# An antibody Fv against a bacterial antibiotic biosynthesis monooxygenase

Target sequence: MQQDPDASIVSHCFAIVFTPSRRRNRFPENCVDVVASAEEAMDRADAAGNTYAAQVVGPSRSSEGTRLYYLEQWLDGG

Starting Fv, numbered sequentially along each chain: VH: QVQLQQSGAELVKPGASVKLSCTPSGFIFDEDPVQWVKQRPEQGLEWIGRIIPEVGLTKYDPKFQGKATITADTSSNTAYLQLSSLTSEDTAVYYCASDEEGLDSDYDKIYWGQGTTVTVSS VL: DIEMTQSPSSLGVSVGEKVTMSCKSSQNLVDPGDGKNDLAWYQQKPGQSPKLLIYWGSTRASGVPDRFTGTGSGTDFTLTISSVKAEDLAVYYCQQEYNLPWTFGAGTKLELK

Here is the predicted structure of the unmutated complex.
């Protein structure tokens, strides 16, 4: 994996992801709240507010310059 | 014209490995997933897994853990499927598929490769 | 994994007939974010790659004739061909994109009588 010069480490993280659709495989950094555990992500996610618990990988700078996280797996049954 | 070009047909012996390639024409593999799909003769479609080339993030159907290895080389703009310890059950057509959408997914732009036939003969 | 069940496994038809085929998922495919169904229909002709016909349960892909219609929501989906043409003889697969792994139905084969 080539390291993004603007990111110190590309990491596998638990997160709360704001998204209008669960079909998406990537998310802008400002839509992702990295948390300490899967349990915290699941406790804080709220589908009514379009936030979902996930495992993600990132942050990584895209070819368009945006820092993104990439979906590894949804944690709520997906 | 936008296409996915797959490597040519393979005739291989049981127990060997094979590495198939998939290269886009008209776009770059980066943030969008590249999917791999298996189709045995006269059978349906099975998703093997996918890779997000930008970060090397893979996901596999558990049935293919240990059988399939999906990689990508962004410098050559190519995704790969390696199949190990081949048996007659691995005889199939293998497809790659991908879209090039940014954050707004649109299935109208999903592209399928032409398929690569792998024949495992004893 | 989300199980996709298609019926019937094959259909014998004449040119000009209306046909319907069913796809059922083991769980609800409605995306809670946008309310759309994460269900696609593919057509595959002999010797060819799968071709996307319908996405989001009912939206025709670009260039797909209007005789192809996807309906249904949640767990029950139907593909209808209003007047079958000879070029429509193929296997039709439904596929869910609600979660990984992607799963496909076993297919419905459309054959001439």
């Amino acid at each position: 994996m080539q390291q993004d010069p603007d990111a110190s480490i590309v990491s596998h993280c638990f997160a709360i992801v704001f998204t209008p659709s669960r079909r998406r495989n990537r998310f802008p950094e400002n839509c992702v709240d990295v948390v300490a555990s899967a349990e915290e992500a699941m406790d804080r996610a709220d589908a009514a507010g379009n936030t979902y618990a996930a495992q993600v990988v990132g942050p990584s700078r895209s070819s368009e310059g945006t820092r993104l996280y990439y979906l590894e797996q949804w944690l709520d049954g997906g | 014209q936008v296409q996915l070009q797959q490597s040519g047909a393979e005739l291989v012996k049981p127990g060997a490995s094979v590495k198939l390639s998939c290269t886009p024409s008209g776009f770059i593999f980066d943030e969008d997933p590249v999917q791999w799909v298996k189709q045995r003769p006269e059978q349906g479609l099975e998703w093997i897994g996918r890779i997000i080339p930008e970060v090397g993030l893979t996901k596999y159907d558990p049935k293919f853990q240990g059988k399939a290895t999906i990689t990508a080389d962004t410098s050559s703009n190519t995704a790969y499927l390696q199949l190990s310890s081949l048996t007659s059950e691995d005889t199939a057509v293998y497809y790659c598929a991908s879209d090039e959408e940014g954050l707004d997914s649109d299935y109208d732009k999903i592209y399928w490769g032409q398929g690569t036939t792998v024949t495992v003969s004893s | 994994d989300i199980e996709m069940t298609q019926s019937p496994s094959s259909l014998g038809v004449s040119v000009g007939e209306k046909v319907t085929m069913s796809c059922k998922s083991s769980q609800n495919l409605v995306d809670p974010g946008d309310g759309k169904n994460d269900l696609a229909w593919y057509q595959q002709k002999p010797g060819q790659s799968p071709k996307l016909l319908i996405y989001w349960g009912s939206t025709r892909a670009s260039g797909v004739p209007d005789r192809f219609t996807g309906t249904g929501s949640g767990t029950d989906f139907t593909l209808t061909i209003s007047s079958v043409k000879a070029e429509d003889l193929a296997v039709y697969y439904c596929q869910q994109e609600y979660n990984l792994p992607w799963t496909f139905g076993a297919g419905t084969k459309l054959e001439l009588k």

The structures and binding outcomes described here all come from computational prediction, not from measurement.

## Contacts from the VH and VL loops

Step 1, VH L103I with VL D34T/N99Y, likely makes the Fv a looser binder than the template, the best design so far and at this point the starting one. In the template, VH Leu103 packs against the target's Arg26, Pro28 and Leu68, and its backbone hydrogen-bonds to Arg24. (Residues without a VH or VL label are the target's.) VL Asp34 has a salt bridge to Arg23 and a backbone hydrogen bond with Pro20, while VL Asn99 grazes Trp74, Gly77 and Gly78. The mutant cannot be placed reliably on the target. Losing the charge facing Arg23 or reshaping the leucine could be responsible, and none of the mutations is kept.

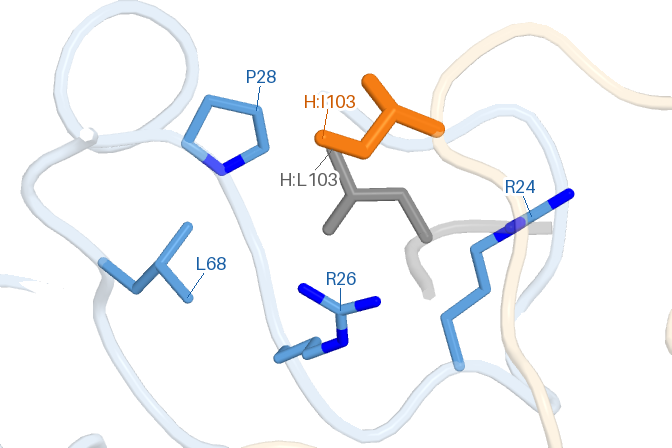
VH L103I beside Arg24, Arg26, Pro28 and Leu68, with the old side chain gray, the new one orange and target residues blue. Each close-up shows one of several predicted models, with close polar atoms joined by dashes; the text counts only contacts that most of the models share.

Against the template, VL D31Y/D34Y in step 2 is predicted to leave binding about unchanged. Both aspartates give up their salt bridges to Arg23, and the pose shifts. VL Tyr31 lies against Arg22, Ala47 and Tyr52 and hydrogen-bonds to Asp76, while VL Tyr34 takes over contacts with Ser21 and Arg22. Arg23 finds a new partner in VH Asp99, which may help offset the loss. The template stays.

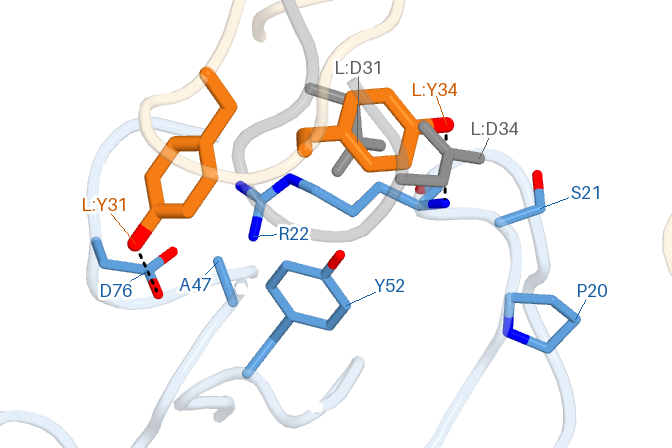
VL D31Y/D34Y near Ser21, Arg22, Tyr52 and Asp76, with the old binder laid onto the new pose.

If we introduce VH D32E/V55I with VL N99Y in step 3, we can expect roughly steady binding. The longer acid, VH Glu32, keeps the salt bridge to Arg26. VH Ile55 retains Tyr70 and also reaches Val57, though VH Leu57 loses touch with Tyr70. VL Tyr99 rests on Gly77 and Gly78 and hydrogen-bonds to the Gly77 backbone. These mutations appear tolerated together, but they are not adopted.

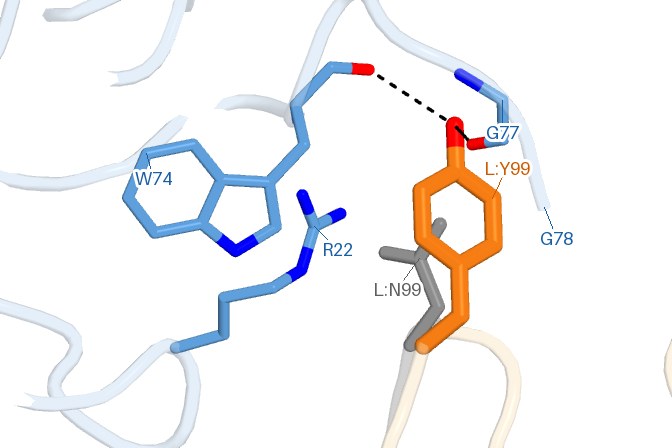
VL N99Y with Arg22, Trp74, Gly77 and Gly78.

In step 4, VH L57R with VL L100F decreases the Fv's predicted affinity. VH Leu57 normally sits on Val57, Tyr70 and Glu72, and VL Leu100 has no lasting contact. Arginine might seem a match for Glu72, but it puts a charge on a partly hydrophobic strand surface. No dependable pose emerges, so the phenylalanine could equally be at fault. Both are dropped.

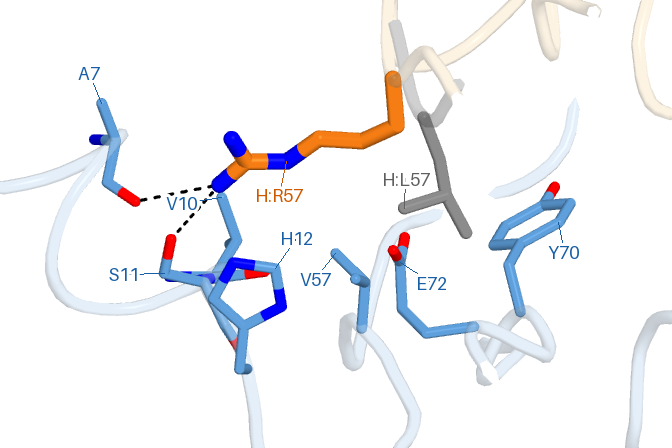
VH L57R near Val57, Tyr70 and Glu72.

## The target segment from Pro20 to Arg26

The computed effect of step 5, VH G102E with VL G33A, is an improvement on the template. VL Gly33 offered only a backbone hydrogen bond to Tyr52. Alanine keeps it and adds packing against Pro20, Ser21 and Tyr52, as though its methyl group fills a small gap, although VL Asp34 loses its bond with Pro20. VH Glu102 gives up the glycine's backbone bond to Arg26 and only brushes Arg24, but neighbouring VH Glu101 gains a salt bridge to Arg26. Either mutation could account for the gain, and both enter the template.

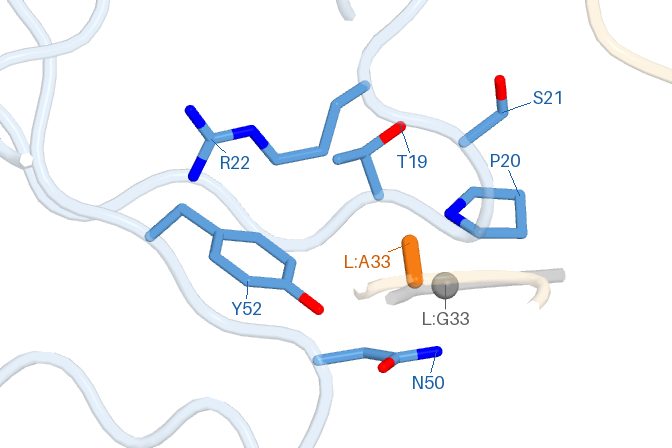
VL G33A with Pro20, Ser21, Asn50 and Tyr52.

Step 6, VH I52K/L103F, likely makes the Fv a much looser binder than this new template. VH Ile52 packs on the Tyr70 ring, and VH Leu103 now contributes just its backbone bond to Arg24. The mutant has no trustworthy pose. Lysine exchanges a compact hydrophobic group for a flexible, charged one, and phenylalanine adds bulk, but this step cannot separate their effects. Neither is retained.

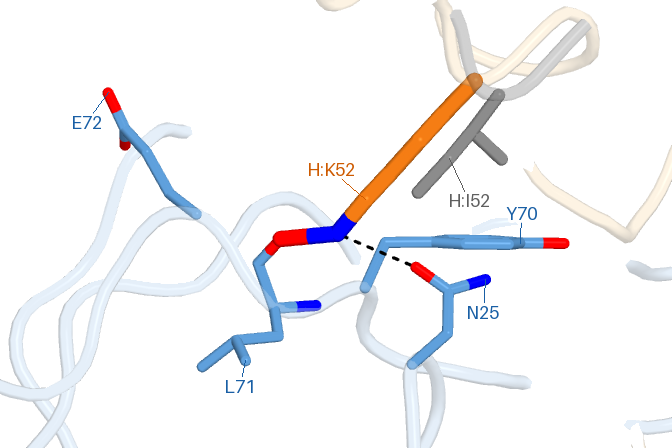
VH I52K near Asn25, Tyr70, Leu71 and Glu72.

Step 7, VH I28D/L103F with VL Y98H, is predicted to yield a better binder than the template. VH Phe103 preserves the backbone bond to Arg24 and also packs against that residue, and a flat ring is a natural partner for an arginine side chain. VH position 28 and VL position 98 make no persistent contact before or after, though they could act indirectly. All three mutations are carried forward. Since phenylalanine is accommodated here, suspicion for step 6 falls on the lysine.

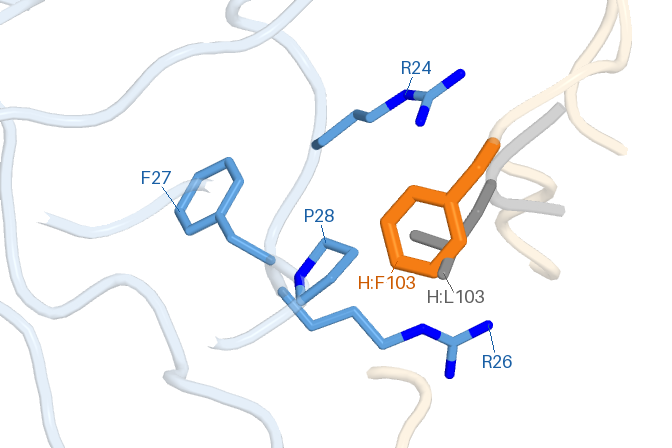
VH L103F with Arg24, Arg26, Phe27 and Pro28.

With VL K36Y/D38Y in step 8, the expected result is far looser binding. VL Lys36 only skims Arg23, whereas VL Asp38 packs against it and forms a salt bridge. With tyrosines at both positions, no convincing complex is obtained. Loss of that salt bridge is a plausible cause, as is crowding by the rings. Step 2 tolerated tyrosines in this loop, but it left VL Asp38 in place. The template is unchanged.

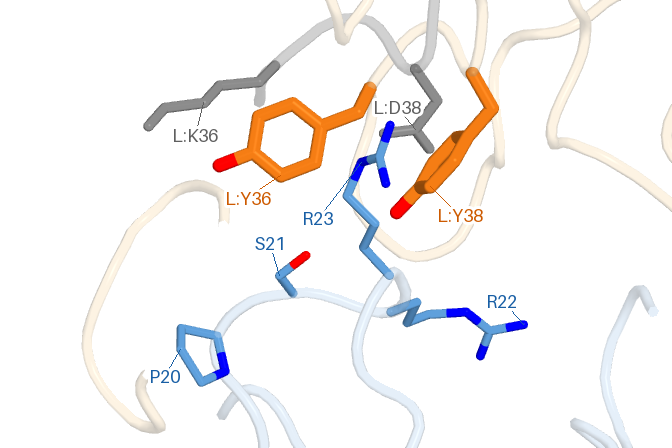
VL K36Y/D38Y near Pro20, Ser21, Arg22 and Arg23.

## CDR-H1, CDR-H2 and the surface around Tyr70

In step 9, VH E31P/I52K with VL N99D sharply decreases the modelled affinity. In the template, VH Glu31 lies against Arg26, Ser62 and Tyr70 and hydrogen-bonds to Ser63, which proline's side chain cannot do. VH Ile52 also rests on Tyr70, and VL Asn99 now bonds to the Gly77 backbone and packs on Gly78. All three mutations therefore disturb existing contacts, and the resulting pose is too uncertain to read. The set is discarded.

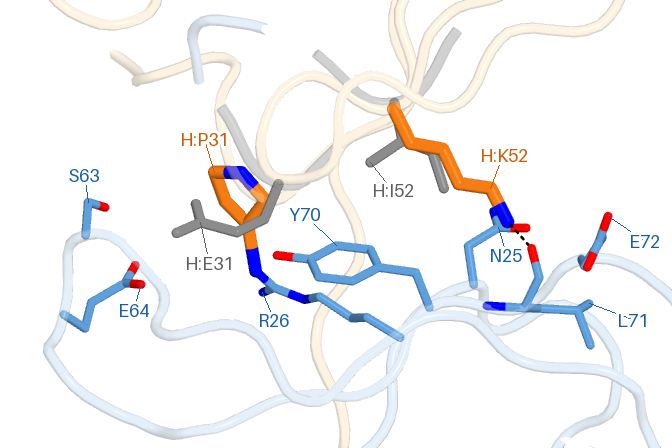
VH E31P/I52K near Asn25, Arg26, Ser63 and Tyr70.

Judged against the template, the predicted effect of step 10, VH F29Y/I52K with VL W102M, is a large reduction in binding. Again there is no reliable pose. Neither VH Phe29 nor VL Trp102 consistently touches the target, although they may support their loops. Only I52K alters a direct contact, the one with Tyr70, which makes it the leading suspect. Nothing is carried forward.

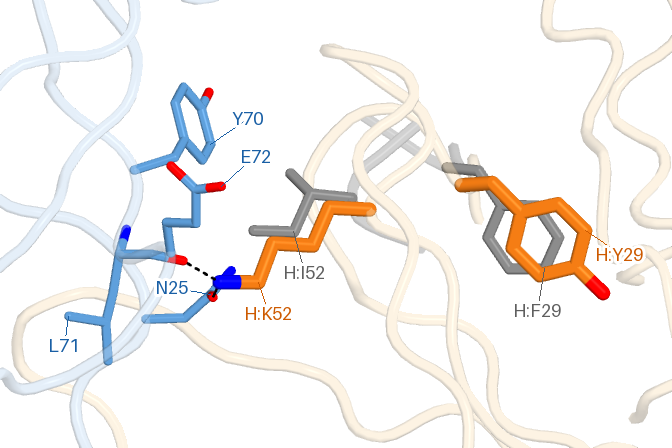
VH F29Y/I52K, with Asn25, Tyr70, Leu71 and Glu72 drawn.

Step 11, VH I52K/D106F, likely makes the Fv a far looser binder than the template. This time the complex can be inspected. VH Lys52 still packs on Tyr70 and hydrogen-bonds to Asn25 and the Leu71 backbone. Meanwhile VH Arg50 loses its own bond to Leu71, VH Glu101 loses its bond to Asn25, and VH Leu57 leaves Tyr70. The lysine seems to take partners from its neighbours while bringing a charge into a sheltered spot, and new bonds from VH Glu31 and VH Glu54 evidently do not compensate. VH Phe106 just reaches Arg24, where the aspartate had no regular contact. The template stands.

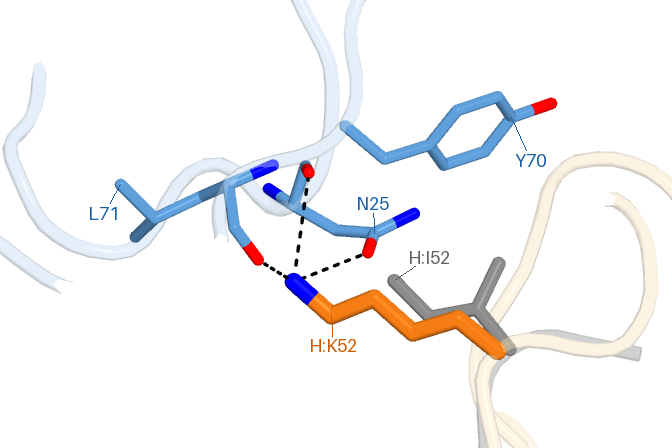
VH I52K with Asn25, Tyr70 and Leu71.

VH F29Y/I52K in step 12 is predicted to give a much poorer binder than the template. VH Tyr29 stays clear of the target, as the phenylalanine did. VH Lys52 repeats its bonds to Asn25 and Leu71, with the same losses at VH Arg50, VH Leu57 and VH Glu101. I52K is never tested alone, but a large predicted drop with every set of companions strongly implicates it. New hydrogen bonds need not help when they displace existing ones. This pair is also set aside.

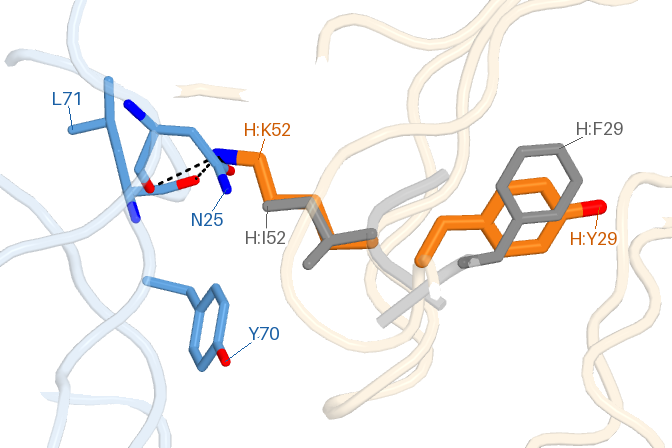
VH F29Y/I52K, with Asn25, Tyr70 and Leu71 drawn.

## Loop tips and neighbouring positions

If we introduce VH F103W with VL P32M/A33T in step 13, the models show looser binding. VH Trp103 keeps the backbone bond to Arg24 but packs on Pro28 instead of the arginine. VL Met32 adds Tyr52 to the proline's contact with Arg22, probably at some cost in loop rigidity. VL Thr33 still touches Pro20 and Ser21 and bonds to Tyr52, but it loses the alanine's packing on Tyr52 and its backbone bonds to Asn50 and Tyr52. The larger side chains may fit these sites less snugly, and none is kept.

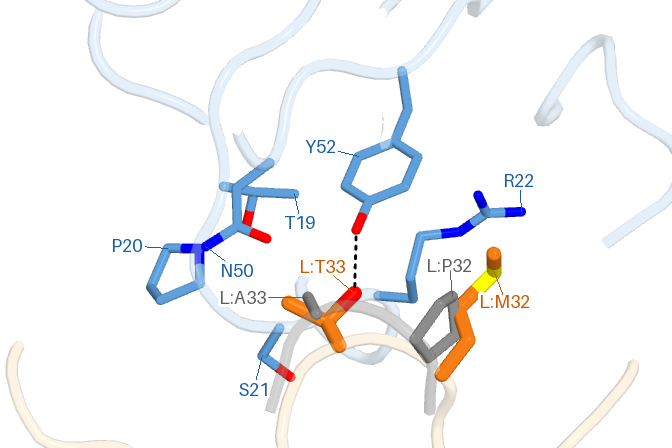
VL P32M/A33T with Pro20, Ser21, Arg22, Asn50 and Tyr52.

In step 14, VH F29Y/E31P lowers the predicted affinity. VH Pro31 keeps none of the glutamate's contacts with Arg26, Ser62, Ser63 and Tyr70, and VH Tyr29 makes only a glancing contact with Glu64. VH Glu54 moves onto Tyr70 as VH Leu57 comes off it. Losing the well-connected glutamate is the likeliest explanation, and the template remains as it was.

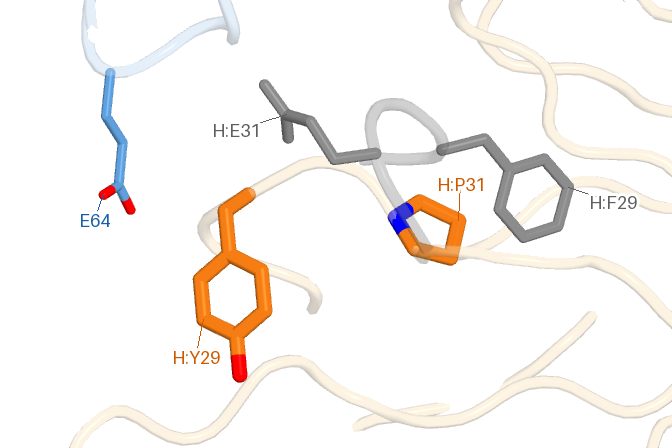
VH F29Y/E31P near Glu64, with the old binder laid onto the new pose.

The computed effect of VH R50V/I52V in step 15 is a reduction in binding. VH Val52 still packs on Tyr70, but VH Val50 cannot replace the arginine's hydrogen bond to the Leu71 backbone. VH Lys59 picks up that backbone, yet VH Leu57 loses Tyr70 and VH Glu101 loses Asn25. Shortening both side chains may leave this region underfilled, so the predicted loss cannot be assigned to either. The pair is not adopted.

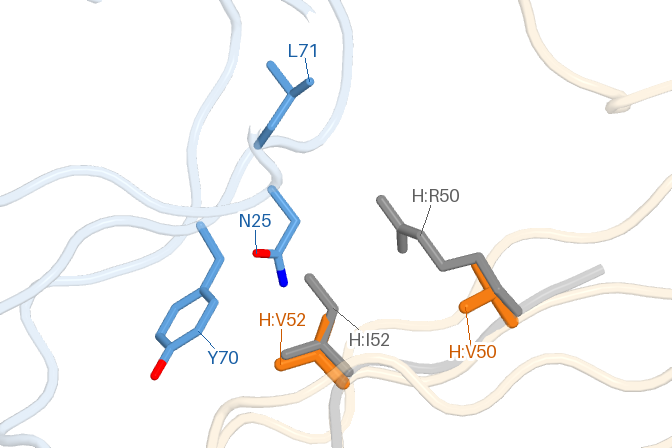
VH R50V/I52V with Asn25, Tyr70 and Leu71.

Step 16, VH F29Y with VL P101R, likely makes the Fv a tighter binder than the template. Neither position holds a contact with the target before or after, so direct interactions do not explain the result. Elsewhere, VL Leu100 settles against Leu71 and VH Lys59 bonds to the Glu72 backbone, while the bonds from VH Arg50 to Leu71 and from VH Phe103 to Arg24 disappear. Removing the proline may let CDR-L3 adjust. Both mutations are kept, and the tolerance of F29Y here supports blaming its companions in steps 10, 12 and 14.

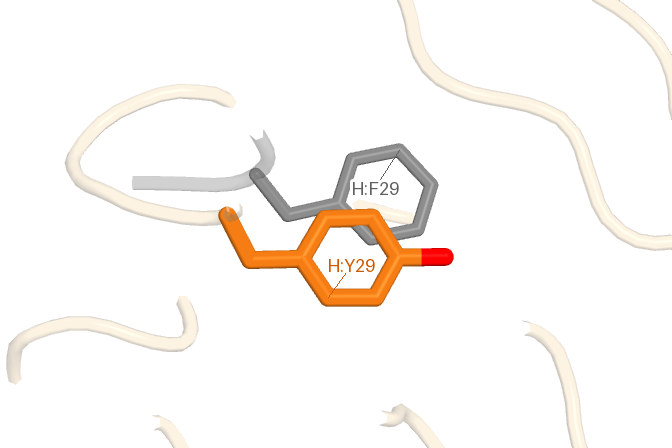
VH F29Y, with no target residue close enough to be drawn.

## The assembled interface

The best design overall comes from step 16 and carries VH I28D/F29Y/G102E/L103F and VL G33A/Y98H/P101R. It is predicted to bind far better than the starting Fv, with moderate confidence in the modelled interface.

Final Fv: VH: QVQLQQSGAELVKPGASVKLSCTPSGFDYDEDPVQWVKQRPEQGLEWIGRIIPEVGLTKYDPKFQGKATITADTSSNTAYLQLSSLTSEDTAVYYCASDEEEFDSDYDKIYWGQGTTVTVSS VL: DIEMTQSPSSLGVSVGEKVTMSCKSSQNLVDPADGKNDLAWYQQKPGQSPKLLIYWGSTRASGVPDRFTGTGSGTDFTLTISSVKAEDLAVYYCQQEHNLRWTFGAGTKLELK

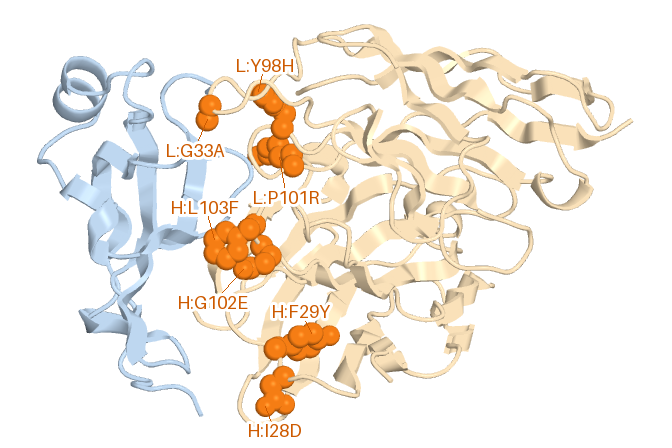
The final complex, with the target pale blue, the binder pale orange and the side chains that differ from the start as orange spheres.

The predictions favor acidic side chains facing the target's arginines. VL Asp31, Asp34 and Asp38 pair with Arg23, which VL Trp56 packs against, and VH Asp32 and Glu101 pair with Arg26. VH Glu31 links Arg26 to Ser62, Ser63 and Tyr70. Some exchange is tolerated, including glutamate at VH 32 and tyrosines at VL 31 and 34 together, the latter with a shifted pose.

On the strand surface, the models favor aliphatic side chains: VH Ile52 and Val55 on Tyr70, VH Leu57 on Val57 and Glu72, and VL Leu100 on Leu71. Beside them, the long polar VH Arg50 and Lys59 reach Asn25 and the Glu72 backbone. At the loop tips, the preferred designs have a small alanine at VL 33 against Pro20, Ser21 and Tyr52, and a phenylalanine at VH 103 against Arg24.

The clearest thing to avoid is lysine at VH 52. The predictions also disfavor proline at VH 31, arginine at VH 57, tyrosines at VL 36 and 38, shortening VH 50 and 52 together, and further bulk at VL 33 and VH 103, although each of these was seen only in combination with other mutations.